Target, the Sm domain-containing protein of Trichonephila clavata: MSATVDNVPIVNPRPFLRSLVGKWVIMKLKWGLTLKGRLVISDQYVNIQLDLVEIYDGETLLSHTHTILIRCNSMVYIHELHDEECEKIVSNWQSRGEFHEIQQQG

Starting antibody Fv, with heavy (HC) and light (LC) chains each numbered sequentially: VH: QVQLEQSGAEVKKPGSSVKVSCKASGPHFTAYEFSWVRQAPGQGLEWMGRIDADDGETNYAQKFQGRVTFTADKSTATSYMELRSLKSEDTAVYYCARALFFIINGPMDVWGLGTTVTVSS VL: DIVMTQSPLSLPVIPGEPASISCRSSQSLQNNFGNNFLDWYLQKPGQSPQLLIYLASNRASGVPDRFSGSGSGTDFTLTISRVEAEDVGVYYCLQNYDEDVYTFGGGTKLEIK

In silico complex, binder last:
Amino acid sequence: MSATVDNVPIVNPRPFLRSLVGKWVIMKLKWGLTLKGRLVISDQYVNIQLDLVEIYDGETLLSHTHTILIRCNSMVYIHELHDEECEKIVSNWQSRGEFHEIQQQG
Amino acid sequence: QVQLEQSGAEVKKPGSSVKVSCKASGPHFTAYEFSWVRQAPGQGLEWMGRIDADDGETNYAQKFQGRVTFTADKSTATSYMELRSLKSEDTAVYYCARALFFIINGPMDVWGLGTTVTVSS
Amino acid sequence: DIVMTQSPLSLPVIPGEPASISCRSSQSLQNNFGNNFLDWYLQKPGQSPQLLIYLASNRASGVPDRFSGSGSGTDFTLTISRVEAEDVGVYYCLQNYDEDVYTFGGGTKLEIK
């Protein structure tokens, strides 16, 4: 098992992904694209569901959609969005008139 | 804004083959799957299959298995559909379509304008 | 292959009135997470198909909110709350639950009376 050299302990990736459910995240795909959205469901074997998704190439917004299902093997990394970016993405969706409160699924 | 530009109309004789191209204008060609859908005159839509533009993996509807080949050329961002041993019932408009996202079994959100293939003796 | 059955085949409507189109599958389209792999497409006269609804109930970008999708498992409905003249065309459902073979319904032609 790999170890990190920083203050973060070595953990099973599944609990980390589950800890992000309900949060706004940024995800880098293996093709170089970036997704920003709210993590709805995470399954380390099958798929990741994001809602209120923006798709980026660098700083350029390419498209947006309400729901995307992504195979886990397409992801290079995922982490929580910084507060400023959360405010920006919420504002973007509000301006589209399509913002809805995300409900977590059990 | 991505667009799918398809090759022009074709008139073919029975027994020949046709190869239709579908050029994607946007970046990240290899991040998508492309489907081919045909529509005979006055008929509904018929899914022919799909190709993963990254690794070239294909799924063909059983009706076309053995007669159709999809390919993808990363250097030109172009998907191809070749249909062999043409019959008159293959007369149709052939559409290419891109899966909406990098998602599992994604919907076809971007469509080409279609390529009319006419098979007549 | 999963068989998709649409009804009605033809649906004449009066502008301003609601319309409802049914799609039934020969087996469940719902995965273990509750997602229903059912899309709706509209083909306007002389045009390519366009995506309206995916995952049974999500509107595609730019689709008016008068279009809604509902249903789960084997029974699905596309509803237009107030039909407009631009809504004429043929509506198709599609199952994309089976990774090996997607299948379209037979289509429903929406016409203005």

All structures and binding outcomes here are computer predictions, not measurements.

Trial 1 changes HC leucine 100 to isoleucine, HC phenylalanine 102 to leucine, LC phenylalanine 33 to isoleucine and LC asparagine 35 to histidine. The predicted interaction suffers, so the starting design remains the baseline. There, HC Phe102 lies against the target's hydrophobic Leu29, Trp31, Leu33, Leu35 and Ile55, LC Phe33 covers target Ile41, Asp43 and Asn47, and LC Asn35 hydrogen-bonds to target Gln49. Losing two aromatic rings may be the problem, but the variant has no reliable pose to check.

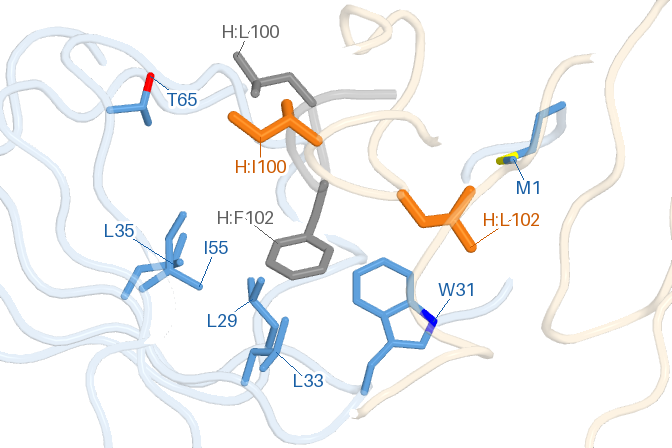
HC leucine 100 to isoleucine and phenylalanine 102 to leucine near target Trp31 and Ile55, with old side chains gray, new ones orange and target residues blue. In every panel, a dashed line is a polar contact in that particular model; the text follows the consensus of the predictions, so the two can differ.

Trial 2 pairs HC histidine 28 to threonine with HC phenylalanine 102 to tyrosine. The binder ends up with far worse predicted binding. In the baseline, HC His28 touches target Leu33 and hydrogen-bonds to target Asp57, which threonine may be too short to reach. The variant cannot be placed confidently, and neither substitution can be singled out.

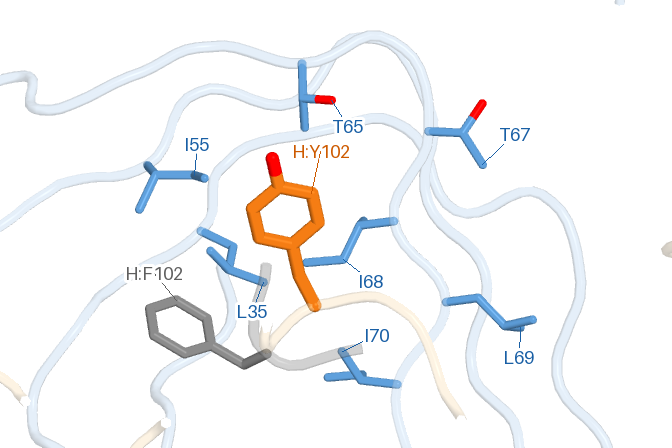
HC phenylalanine 102 to tyrosine, with target Leu35, Ile55, Ile68 and Ile70.

Trial 3 changes HC aspartate 54 to glutamate and HC phenylalanine 101 to isoleucine. Predicted binding surpasses the baseline, and both substitutions carry forward. HC Asp54 only grazes target Lys30 and Trp31, whereas the longer glutamate hydrogen-bonds to Trp31. HC Ile101 packs against the same tryptophan, where phenylalanine had no stable contact. Together these gains plausibly outweigh the lost hydrogen bond between LC Asn35 and target Gln49.

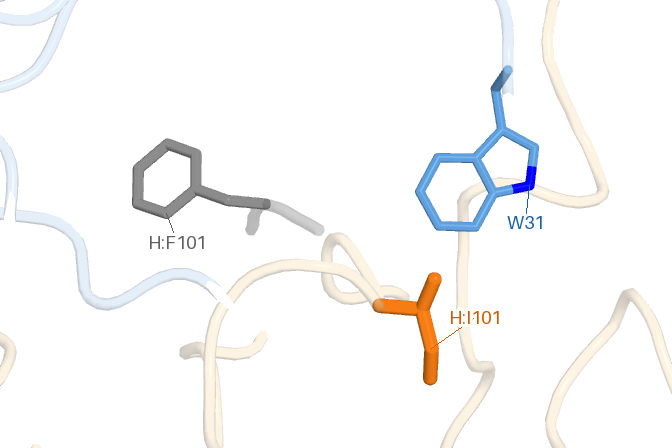
HC phenylalanine 101 to isoleucine beside target Trp31, with the old binder overlaid on the new pose.

Under trial 4, HC phenylalanine 102 to methionine, modelled binding is far worse. This CDR-H3 residue keeps its backbone hydrogen bond with target Arg71 and its packing against Leu29 and Trp31, but loses Leu35. Hydrophobicity alone seems insufficient: a flexible chain probably fills this patch less well than a flat ring.

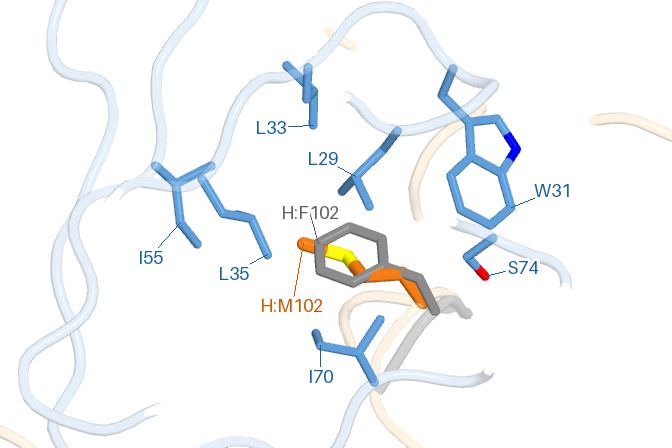
HC phenylalanine 102 to methionine among target Leu29, Trp31 and Leu35.

Trial 5, HC leucine 100 to glutamate, is expected to leave the binder holding the target less tightly. The leucine only brushes target Ile55, and glutamate finds no lasting partner. The contacts explain little, though an unpaired charge near a hydrophobic surface could be costly.

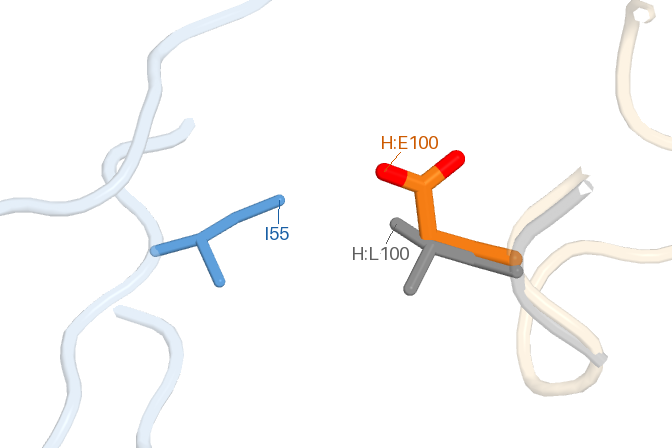
HC leucine 100 to glutamate near target Ile55.

Trial 6 changes HC histidine 28 to lysine. According to the prediction, it binds about as well as the baseline, which stays. Lysine keeps this CDR-H1 position's contact with target Leu33 and its hydrogen bond to the Trp31 backbone, but gives up Asp57. That suggests the Asp57 interaction is dispensable.

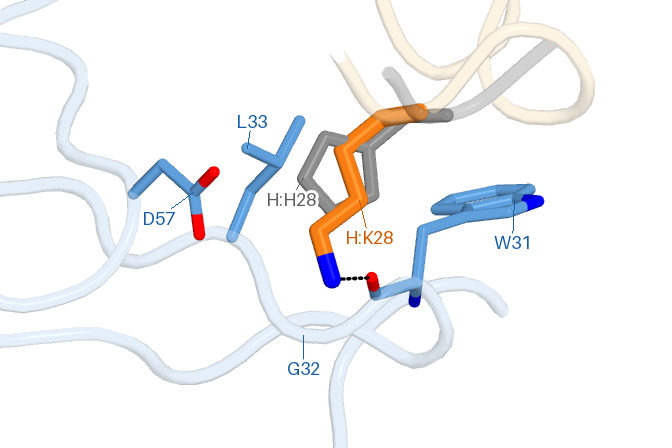
HC histidine 28 to lysine, with target Trp31, Leu33 and Asp57.

Trial 7 combines HC isoleucine 103 to aspartate with LC leucine 55 to tryptophan. The computed interaction is essentially unaffected, and neither is kept. HC Asp103 still meets target Ile68, while the larger LC Trp55 spreads from target Leu69 onto Thr67 and Ile68. HC Phe102 gains packing but loses its backbone bond with target Arg71, and LC Asn35 and Phe37 come off target Leu69. Gains and losses may simply cancel.

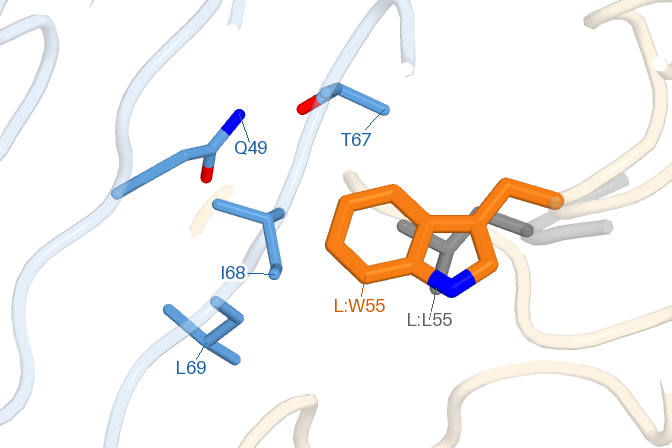
LC leucine 55 to tryptophan beside target Thr67, Ile68 and Leu69.

As for trial 8, HC histidine 28 to asparagine with HC isoleucine 101 back to phenylalanine, predicted binding ends up far worse. Both replaced residues engage target Trp31 in the baseline, so disturbing two of its partners may be too much. Without a dependable pose, that remains a guess.

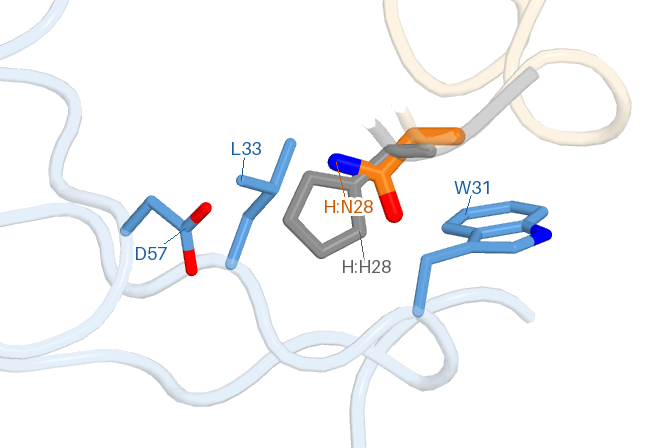
HC histidine 28 to asparagine near target Trp31, Leu33 and Asp57.

Trial 9 changes HC isoleucine 104 to serine. Modelled binding surpasses the baseline, and the serine is kept. It preserves the backbone hydrogen bond with target Leu69 and the packing against Leu69 and Arg71. It lets go of target Ile70 but forms a hydrogen bond to Asn47, which isoleucine could only lean on. A small hydroxyl side chain probably suits that polar neighbour better.

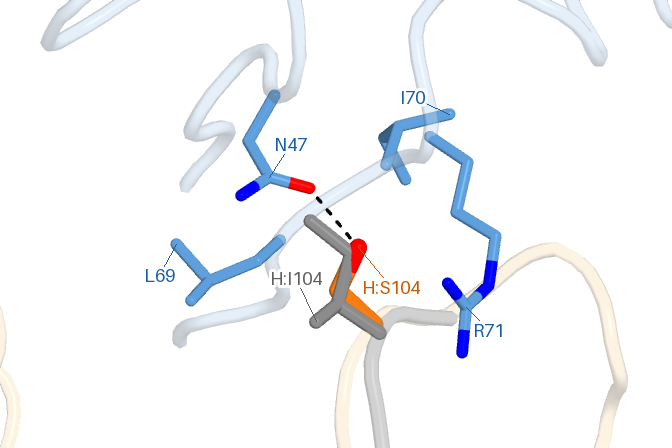
HC isoleucine 104 to serine, with target Asn47, Leu69, Ile70 and Arg71.

Trial 10 changes HC histidine 28 to phenylalanine, HC phenylalanine 102 to isoleucine, HC isoleucine 103 to phenylalanine and LC tyrosine 54 to glutamate. Under these substitutions, predicted binding is far worse. They remove the ring at HC 102 and the side chains that hydrogen-bond to target Asp57 and to Thr65, His66 and Thr67. No trustworthy pose emerges to show which loss matters.

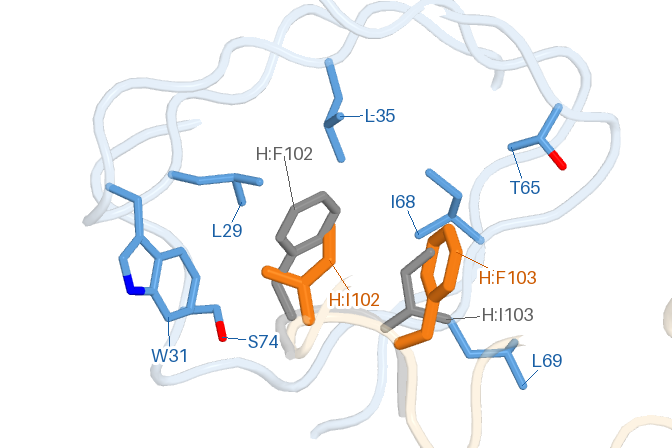
HC phenylalanine 102 to isoleucine and isoleucine 103 to phenylalanine near target Leu29, Trp31 and Ile68.

Trial 11 takes HC glutamate 54 back to aspartate and HC phenylalanine 102 to tyrosine. The modelled interaction suffers. The shorter aspartate loses the hydrogen bond to target Trp31, and tyrosine trades target Leu35 for Leu33. Packing also lapses between HC His28 and target Asp57, and between LC Leu55 and target Thr67. Either substitution could be responsible.

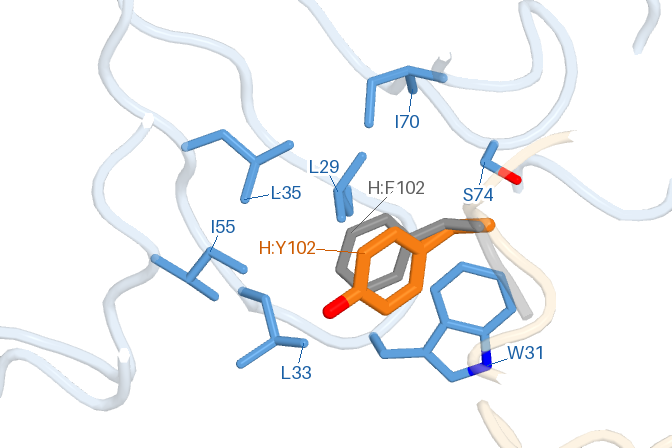
HC phenylalanine 102 to tyrosine among target Trp31, Leu33 and Leu35.

Trial 12, HC phenylalanine 102 to tyrosine alone, is predicted to leave the binder binding far less tightly. The ring gains target Leu33 and Ile70 but loses Leu35, and HC Ser104 stops packing against target Arg71. The added hydroxyl may be hard to accommodate in this pose. Tyrosine alone could therefore account for trial 11.

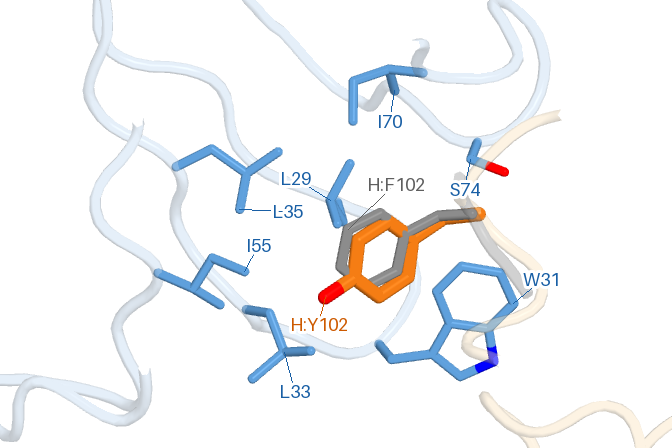
HC phenylalanine 102 to tyrosine, with target Leu33, Leu35 and Ile70.

Trial 13 pairs HC phenylalanine 102 to tyrosine with LC valine 101 to leucine. According to the prediction, it binds far worse than the baseline. Neither residue at LC 101 makes lasting contact with the target. Tyrosine retains target Leu35 this time, so losing that contact cannot be the whole explanation. Target Arg71 may matter more, since it loses both its packing with HC Ser104 and its salt bridge with LC Glu99.

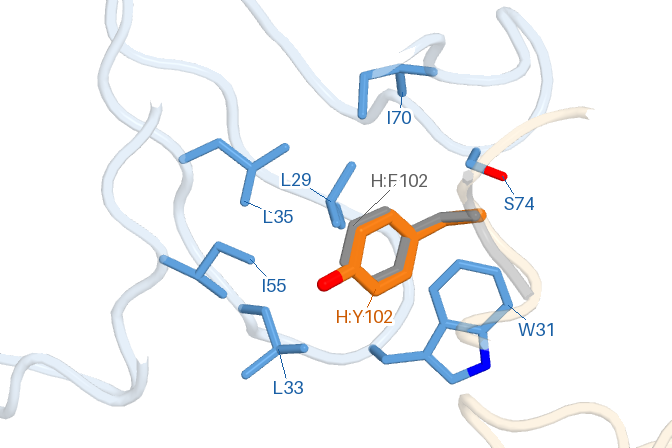
HC phenylalanine 102 to tyrosine beside target Leu29, Trp31 and Leu35.

Trial 14 changes HC threonine 30 to arginine, HC serine 104 to asparagine, LC phenylalanine 33 to leucine and LC asparagine 35 to alanine. The predicted interaction suffers badly. Target Trp31 loses its hydrogen bonds with HC 30 and HC Glu54, and target Asn47 loses its bond with HC 104. In CDR-L1, the smaller LC Leu33 no longer reaches target Ile41, and LC Ala35 scarcely meets target Leu69. The damage may well be cumulative.

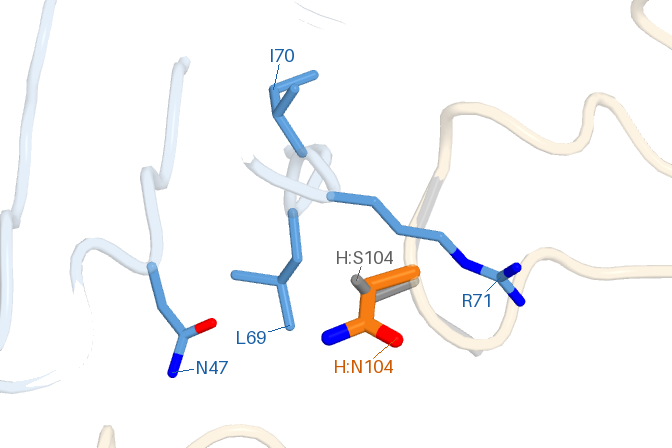
HC serine 104 to asparagine near target Asn47, Leu69 and Arg71.

Trial 15 changes HC threonine 30 to lysine, HC phenylalanine 102 to tyrosine, LC asparagine 35 to leucine and LC tyrosine 54 to threonine. The binder ends up with better predicted binding, and all four are kept. The pose shifts. HC Lys30 packs against target Trp31 in place of a backbone hydrogen bond, LC Leu35 covers target Gln49 as well as Leu69, and LC Phe33 gains target Ser42, Asn47 and Gln49.

In exchange, framework position LC 54 gives up its hydrogen bonds to target Thr65, His66 and Thr67, HC Glu54 loses its bond to target Trp31, and HC His28 leaves target Leu33. HC Tyr102 touches the same residues as in trial 12, so its own contacts do not explain the reversal. The shifted pose and broader LC packing may make it acceptable, but no single substitution can take the credit.

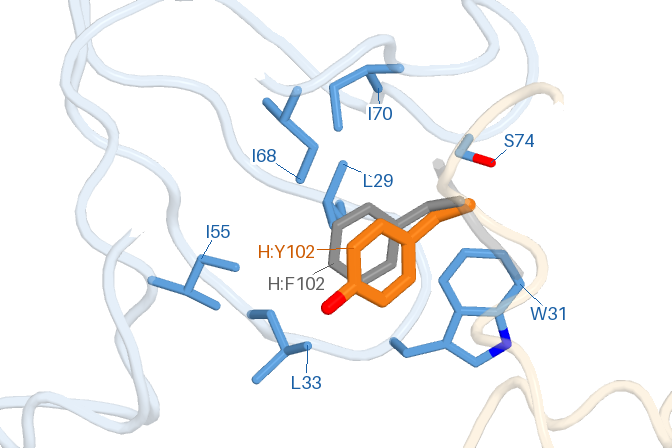
HC phenylalanine 102 to tyrosine among target Leu29, Trp31, Leu33 and Ile70.

The best design overall combines the substitutions of trials 3, 9 and 15, and is predicted to bind far better than the start: VH: QVQLEQSGAEVKKPGSSVKVSCKASGPHFKAYEFSWVRQAPGQGLEWMGRIDAEDGETNYAQKFQGRVTFTADKSTATSYMELRSLKSEDTAVYYCARALIYISNGPMDVWGLGTTVTVSS VL: DIVMTQSPLSLPVIPGEPASISCRSSQSLQNNFGLNFLDWYLQKPGQSPQLLITLASNRASGVPDRFSGSGSGTDFTLTISRVEAEDVGVYYCLQNYDEDVYTFGGGTKLEIK

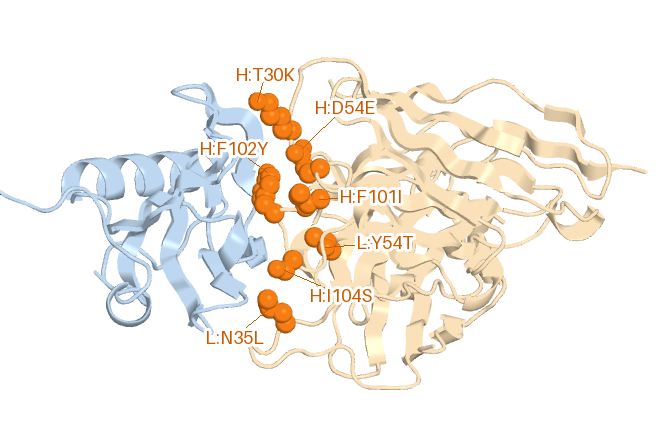
The final complex, with the target pale blue, the binder pale orange and side chains that differ from the start as orange spheres.

For this target, the predictions favor a CDR-H3 that pairs its backbone with the target strand at Leu69 and Arg71, through HC 104 and HC 102. They favor an aromatic ring at HC 102 against target Leu29 and Trp31, and a small hydroxyl side chain at HC 104 for target Asn47. Target Trp31 is further enclosed by HC Lys30, Ala31 and Ile101. On the other side, the favored design lays hydrophobic LC Phe33, Leu35 and Phe37 against target Leu69 and pairs acidic LC Glu99 with target Arg71.

The predictions argue against glutamate at HC 100 and against nonaromatic residues at HC 102, although only methionine is tested alone there. Shrinking LC Phe33 also looks risky, judging from combined substitutions. Phenylalanine is the safer ring at HC 102, with tyrosine favored only alongside HC Lys30, LC Leu35 and LC Thr54.